# Editing a nanobody against a Bacillota DUF4406 domain-containing protein

The surface this nanobody covered on its target, a DUF4406 domain-containing protein from Bacillota, had two parts: a helix with the loop after it, and a short helix and loop near the C-terminus. All structures were computer models, and every effect on binding was predicted from them rather than measured.

Target sequence: MKKLFISCPMKDKSNAEIIETRNTILERVKLATGEDDLELIDSFFQGAPHDATPLWFLGKSLELLSTADIVAFGPDWDKYRGCKMEHECAKKYGFKILLPEDYYPHCCG

Starting nanobody: EVQLVESGGGLVQTGDSLRLSCAASGSDVSNSLMAWFRQAPGKQRELVARVLDEDRIYYADFAKVRFTISRDTAKQTVYLQMSSLRPEDTAVYYCAVAYGSNRYWGQGTQVTVSS

Numbering runs sequentially along each chain, not by an antibody scheme. Each trial was compared with the parent sequence, meaning the best design up to that point.

## 1. L33V and G100A

Binder L33, in CDR1, lay against target L31, A32 and Y103, while G100, in CDR3, grazed target T24. The variant ranked far lower, and neither edit was kept. It had no reliable binding position. Valine may have been too short, or alanine may have strained the loop.

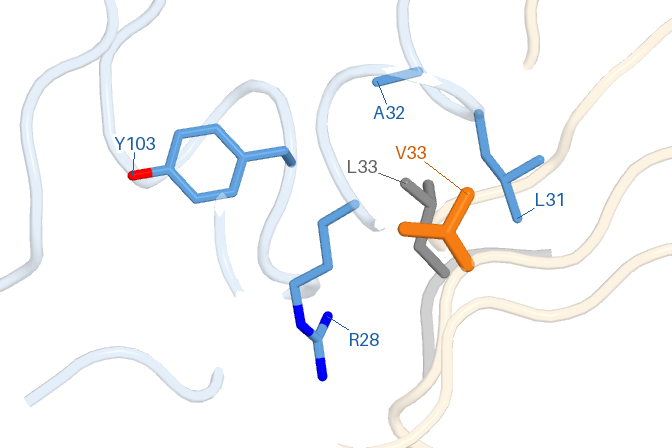
L33V beside target L31, A32 and Y103, with the old side chain gray, the new one orange and target residues blue. Each close-up shows one of several predicted models, with close polar atoms joined by dashes; the description keeps to bonds found in a majority of the models.

## 2. R103D

In CDR3, R103 formed salt bridges with target E27 and D36 and rested against L31 and the like-charged K30. Reversing its charge was predicted to be severely damaging, and the edit was dropped. No dependable complex emerged, probably because aspartate would repel both acidic partners.

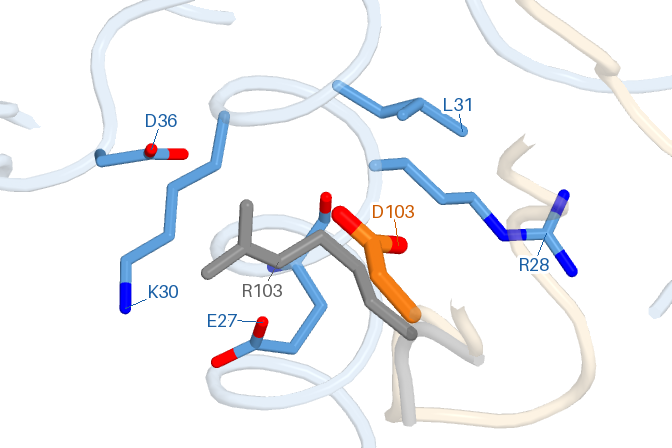
R103D laid onto the earlier pose, near target E27, K30 and D36.

## 3. L33R and S101E

Binder L33 occupied the target's L31, A32 and Y103 patch, and S101, in CDR3, touched target N23. Predicted affinity was much lower, so the parent sequence stood. The variant could not be placed with confidence. Burying a charge in a nonpolar patch is a plausible cause, though glutamate near the helix's acidic residues may have contributed.

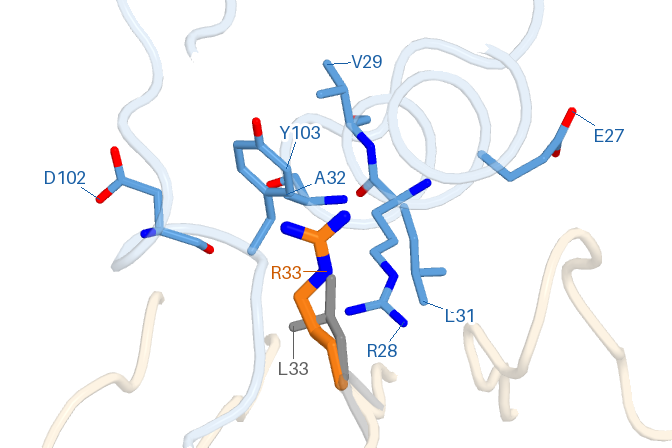
L33R overlaid on the earlier pose, with target L31, A32 and Y103.

## 4. L52D and R56N

In CDR2, L52 contacted target Y103, Y104 and P105, while R56 hydrogen-bonded to the backbone of target E101 and Y104. The modelled interface deteriorated sharply, and both edits were discarded. Placement became uncertain, perhaps because aspartate is poorly suited to covering aromatic and proline rings.

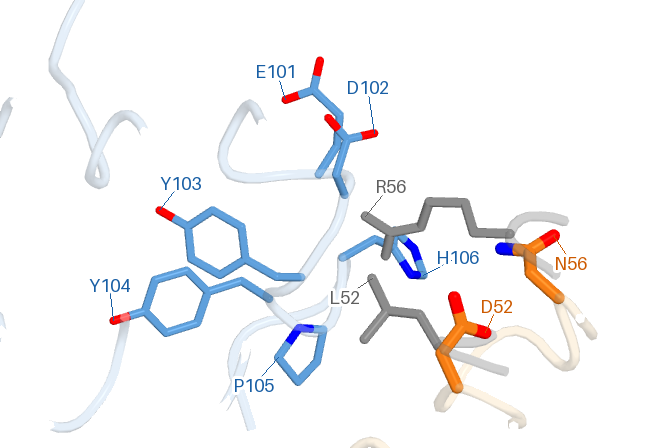
L52D and R56N beside target E101, Y103, Y104 and P105.

## 5. S101R

Binder S101 sat against N23 on the target helix. With arginine there, the design ranked lower and was set aside. The new side chain touched target E20 instead, suggesting that it overshot N23 and that an acidic neighbor was insufficient compensation.

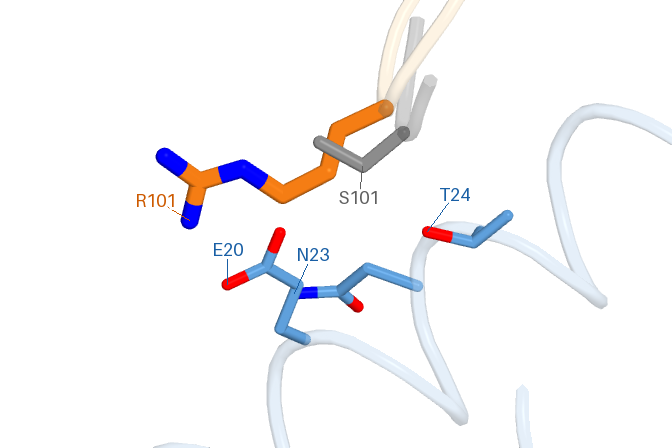
S101R near target E20, N23 and T24.

## 6. L33W and A98Q

Binder L33 met target L31, A32 and Y103, and A98, in CDR3, met target R28 and L31. The pair was predicted to be strongly deleterious and was not retained. The models gave no trustworthy arrangement; either larger side chain could have crowded the helix around target L31.

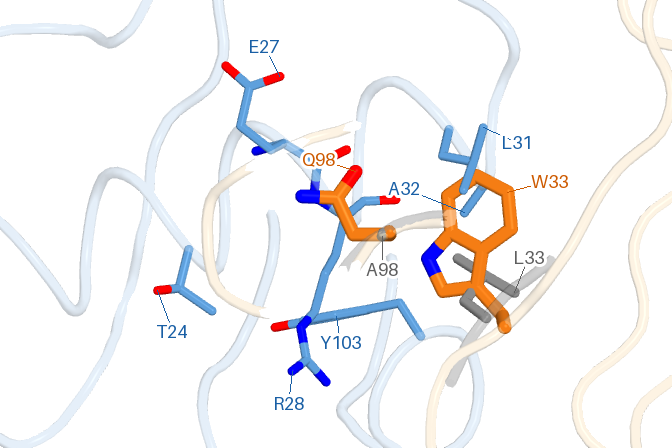
L33W and A98Q laid onto the earlier pose, around target R28, L31 and Y103.

## 7. N31F and R56S

N31, in CDR1, only brushed target P105, while binder R56 bonded to the backbone of target E101 and Y104. The modelled interface improved, and this became the parent sequence. Binder F31 contacted target C108, binder S56 kept the E101 hydrogen bond but not the one to Y104, and framework L47 gained contact with target T33. Added nonpolar contact may have helped, but neither edit was tested alone.

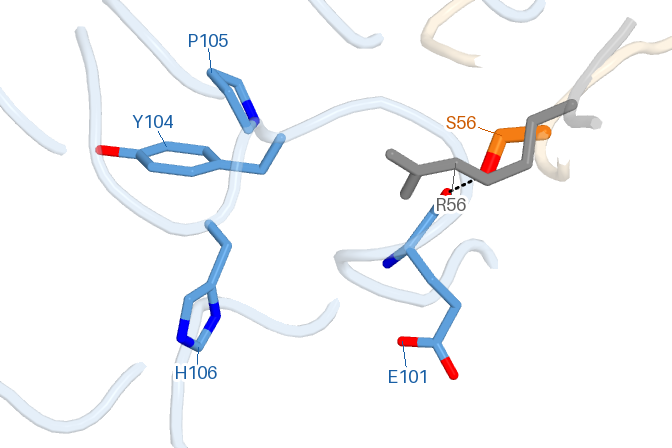
R56S beside target E101 and Y104.

## 8. R50N and L52W

R50, in CDR2, hydrogen-bonded to the backbone of target A32 and D102, and binder L52 leaned on target Y103. This variant ranked far below the parent sequence, which stayed in place. Its binding position was unresolved. Asparagine was probably too short to bridge both parts of the site, and tryptophan may have been too bulky.

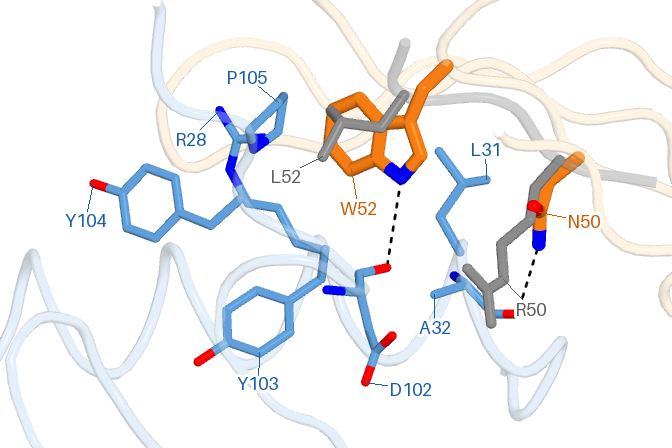
R50N and L52W with target A32, D102 and Y103.

## 9. S32E

S32, in CDR1, had no consistent contact with the target. Glutamate was predicted to be advantageous and was carried forward. It formed a salt bridge with target R28 and touched P105, while binder A98 lost contact with target L31. The gain likely came from giving an idle position the reach and charge to pair with that arginine.

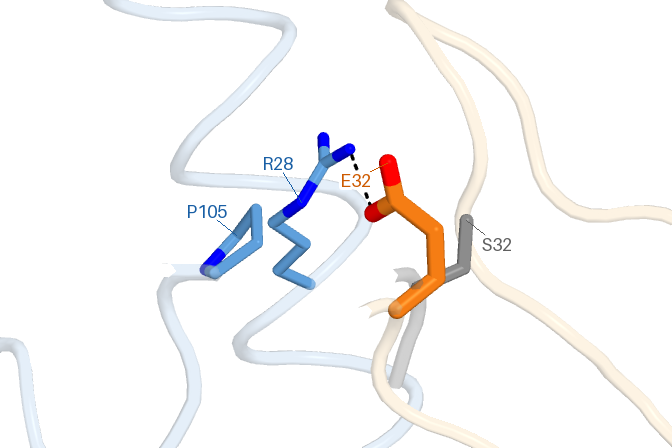
S32E with target R28 and P105.

## 10. A35G and S101T

A35, in CDR1, rested on target L31, and binder S101 by now only skimmed target E20, N23, T24 and E27. Predicted affinity was higher, so both edits joined the parent sequence. Binder T101 settled against target N23, while binder G35 hardly reached target L31 and binder A96 gained contact with it. Threonine's extra methyl group or the room left by glycine could explain the benefit.

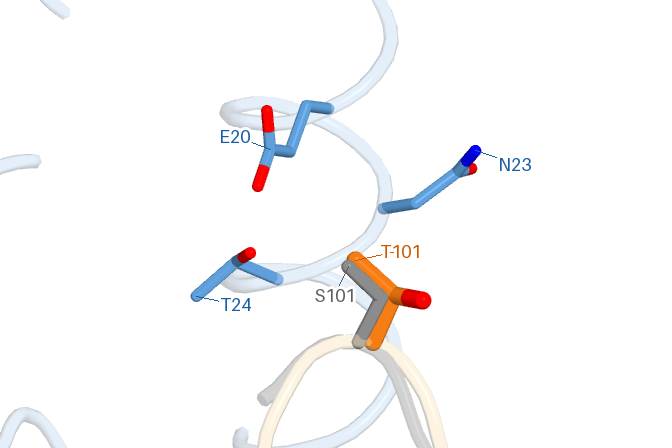
S101T near target E20, N23 and T24.

## 11. N102M and R103Y

In CDR3, N102 grazed target E27, and R103 paired with target E27 and D36. The edits were predicted to be highly damaging and were left behind. No convincing complex was modelled. Loss of the salt bridges is the likelier cause, although methionine's effect was not isolated.

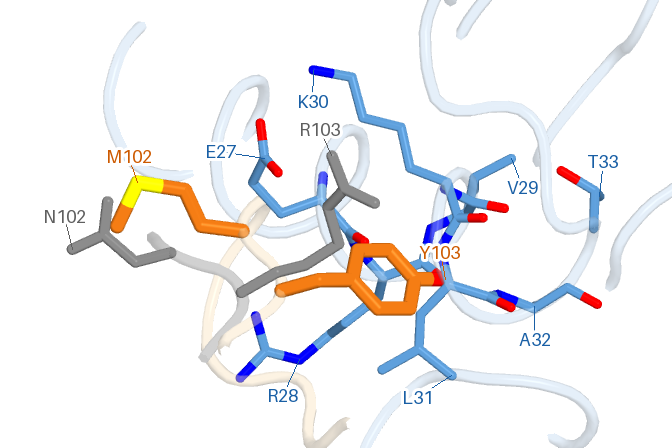
N102M and R103Y superimposed on the earlier pose, near target E27, K30 and L31.

## 12. G35R and S56E

Binder G35 lay at the edge of target L31, and binder S56 bonded to the backbone of target E101. The design ranked much lower and was rejected. It adopted a different pose, with binder R35 hydrogen-bonding to the backbone of target P49, H50 and A52, and binder E56 near the like-charged target E86. Arginine probably had no room in the original interface.

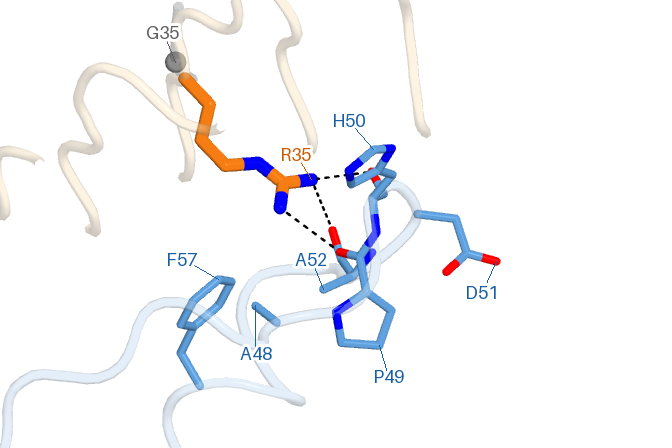
G35R near target P49, H50 and A52, with the old binder laid onto the new pose.

## 13. F31S and L33K

In this parent sequence, binder F31 only brushed target P105, whereas binder L33 nestled among target R28, L31, A32 and Y103. Predicted affinity fell steeply, and neither edit survived. The pose was uncertain. Lysine would bring positive charge into a nonpolar patch beside target R28, which makes it the main suspect.

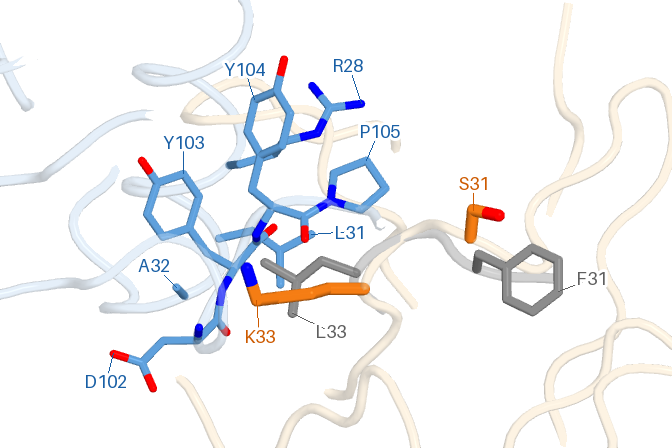
F31S and L33K laid onto the earlier pose, with target R28, L31, Y103 and P105.

## 14. V97Y and R103S

V97, in CDR3, made marginal contact with target L31, while binder R103 bridged target E27 and D36. The modelled interface deteriorated greatly, leaving the parent sequence unchanged. No reliable placement remained. Serine presumably could not replace arginine's reach or charge, and tyrosine may have disturbed the base of the loop.

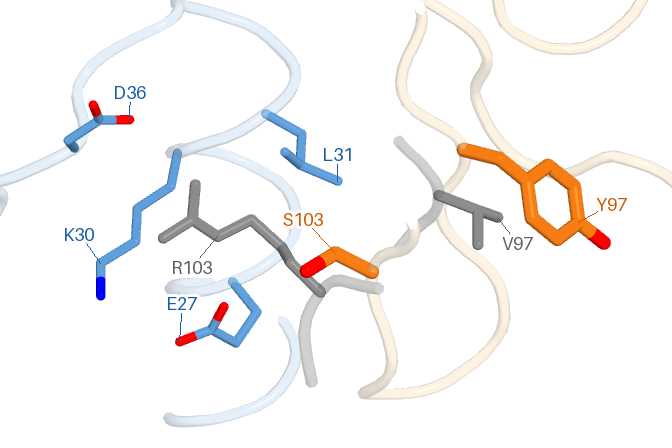
V97Y and R103S beside target E27, L31 and D36.

## 15. N102S

Binder N102 made only glancing contact with target E27. The edit was predicted to be roughly neutral and was not adopted. Serine touched that glutamate just as lightly, suggesting that neither side chain contributed much.

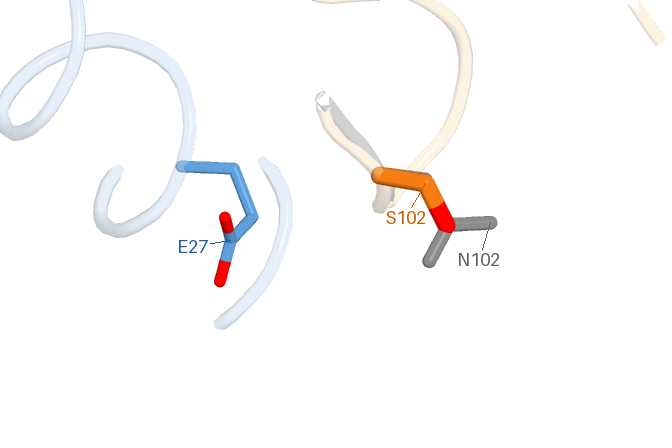
N102S next to target E27.

## 16. E32D and E54N

Binder E32 paired with target R28 and touched P105; E54, in CDR2, had no lasting target contact. Together the edits ranked far lower and were dropped. The variant lacked a credible pose. The shorter aspartate may have missed target R28, but the contacts do not explain so large a loss, since earlier designs docked with serine there.

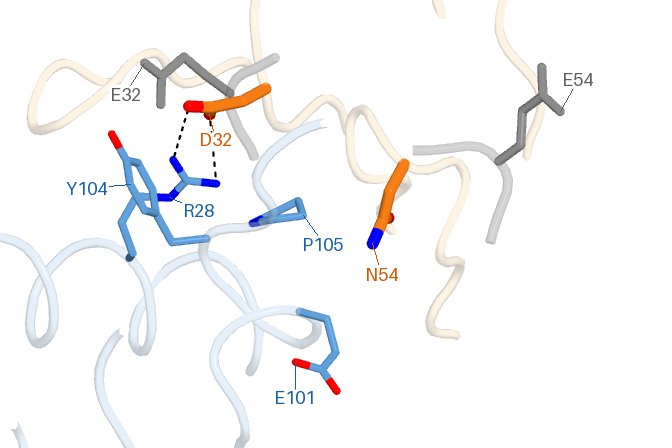
E32D and E54N with target R28, E101 and P105.

## 17. D53S

D53, in CDR2, hydrogen-bonded to target H106. Serine was predicted to be deleterious, so aspartate stayed. The new residue had no stable target contact, and binder G100 lost its backbone hydrogen bond to target R28, although binder L52 gained contact with target P105. The lost hydrogen bonds probably outweighed that gain.

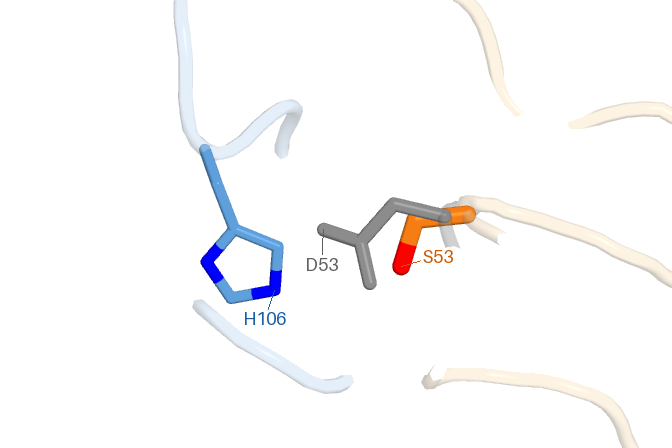
D53S beside target H106.

## 18. L33F

Binder L33 sat among target R28, L31, A32 and Y103. Phenylalanine gave far lower predicted affinity and was not kept. The models no longer positioned the nanobody reliably. Because this lone edit preserved hydrophobicity, the site appeared to select for size and shape as well.

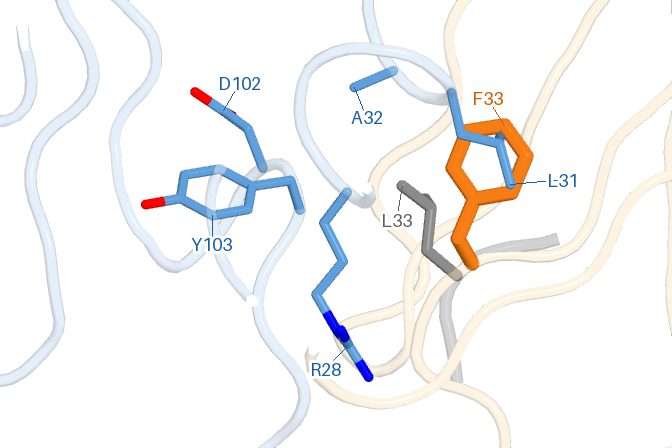
L33F overlaid on the earlier pose, among target R28, L31, A32 and Y103.

## 19. F31L and L33T

Binder F31 lightly touched target P105, and binder L33 filled the patch around target L31 and Y103. The combination was predicted to be very damaging and was discarded. No clear binding arrangement emerged. Threonine, short and beta-branched like valine, probably underfilled the patch, though F31L may have shared the blame.

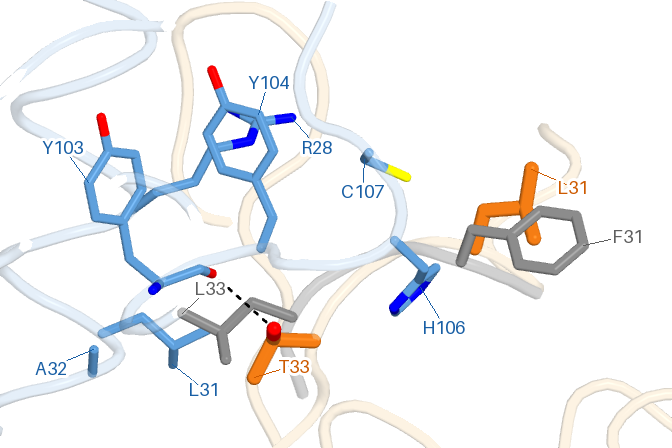
F31L and L33T near target R28, L31, A32 and Y103.

## What this target wants from a binder

The best design came from trial 10 and carried N31F, S32E, A35G, R56S and S101T. It ranked far higher than the start, with a confidently predicted interface.

Final nanobody: EVQLVESGGGLVQTGDSLRLSCAASGSDVSFELMGWFRQAPGKQRELVARVLDEDSIYYADFAKVRFTISRDTAKQTVYLQMSSLRPEDTAVYYCAVAYGTNRYWGQGTQVTVSS

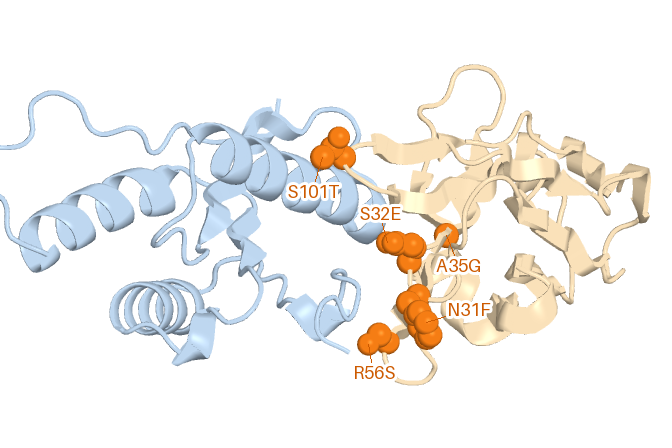
The whole final complex, with the target pale blue, the binder pale orange and side chains that differ from the start as orange spheres.

The predictions favor a closely fitted nonpolar center around target L31, A32 and Y103, covered by binder L33, F37 and L52. Leucine was preferred at position 33: every variant replacing it ranked far lower, although only phenylalanine was tested alone.

Around that center, they favor matched polar partners. Single edits supported binder R103 facing target E27 and D36, binder E32 facing target R28, and binder D53 facing target H106. Binder R50 linked both parts of the site through the target backbone, but it and L52 were only changed in paired edits. Small residues at binder positions 35, 56, 98 and 101 suited the models, also mostly on paired evidence, and position 102 tolerated serine.

The predictions argue against removing the arginine at binder position 103, changing the size or polarity of 33, or placing a long side chain at 101. More tentatively, they also disfavor negative charge at 52 and bulk at 35 or 98.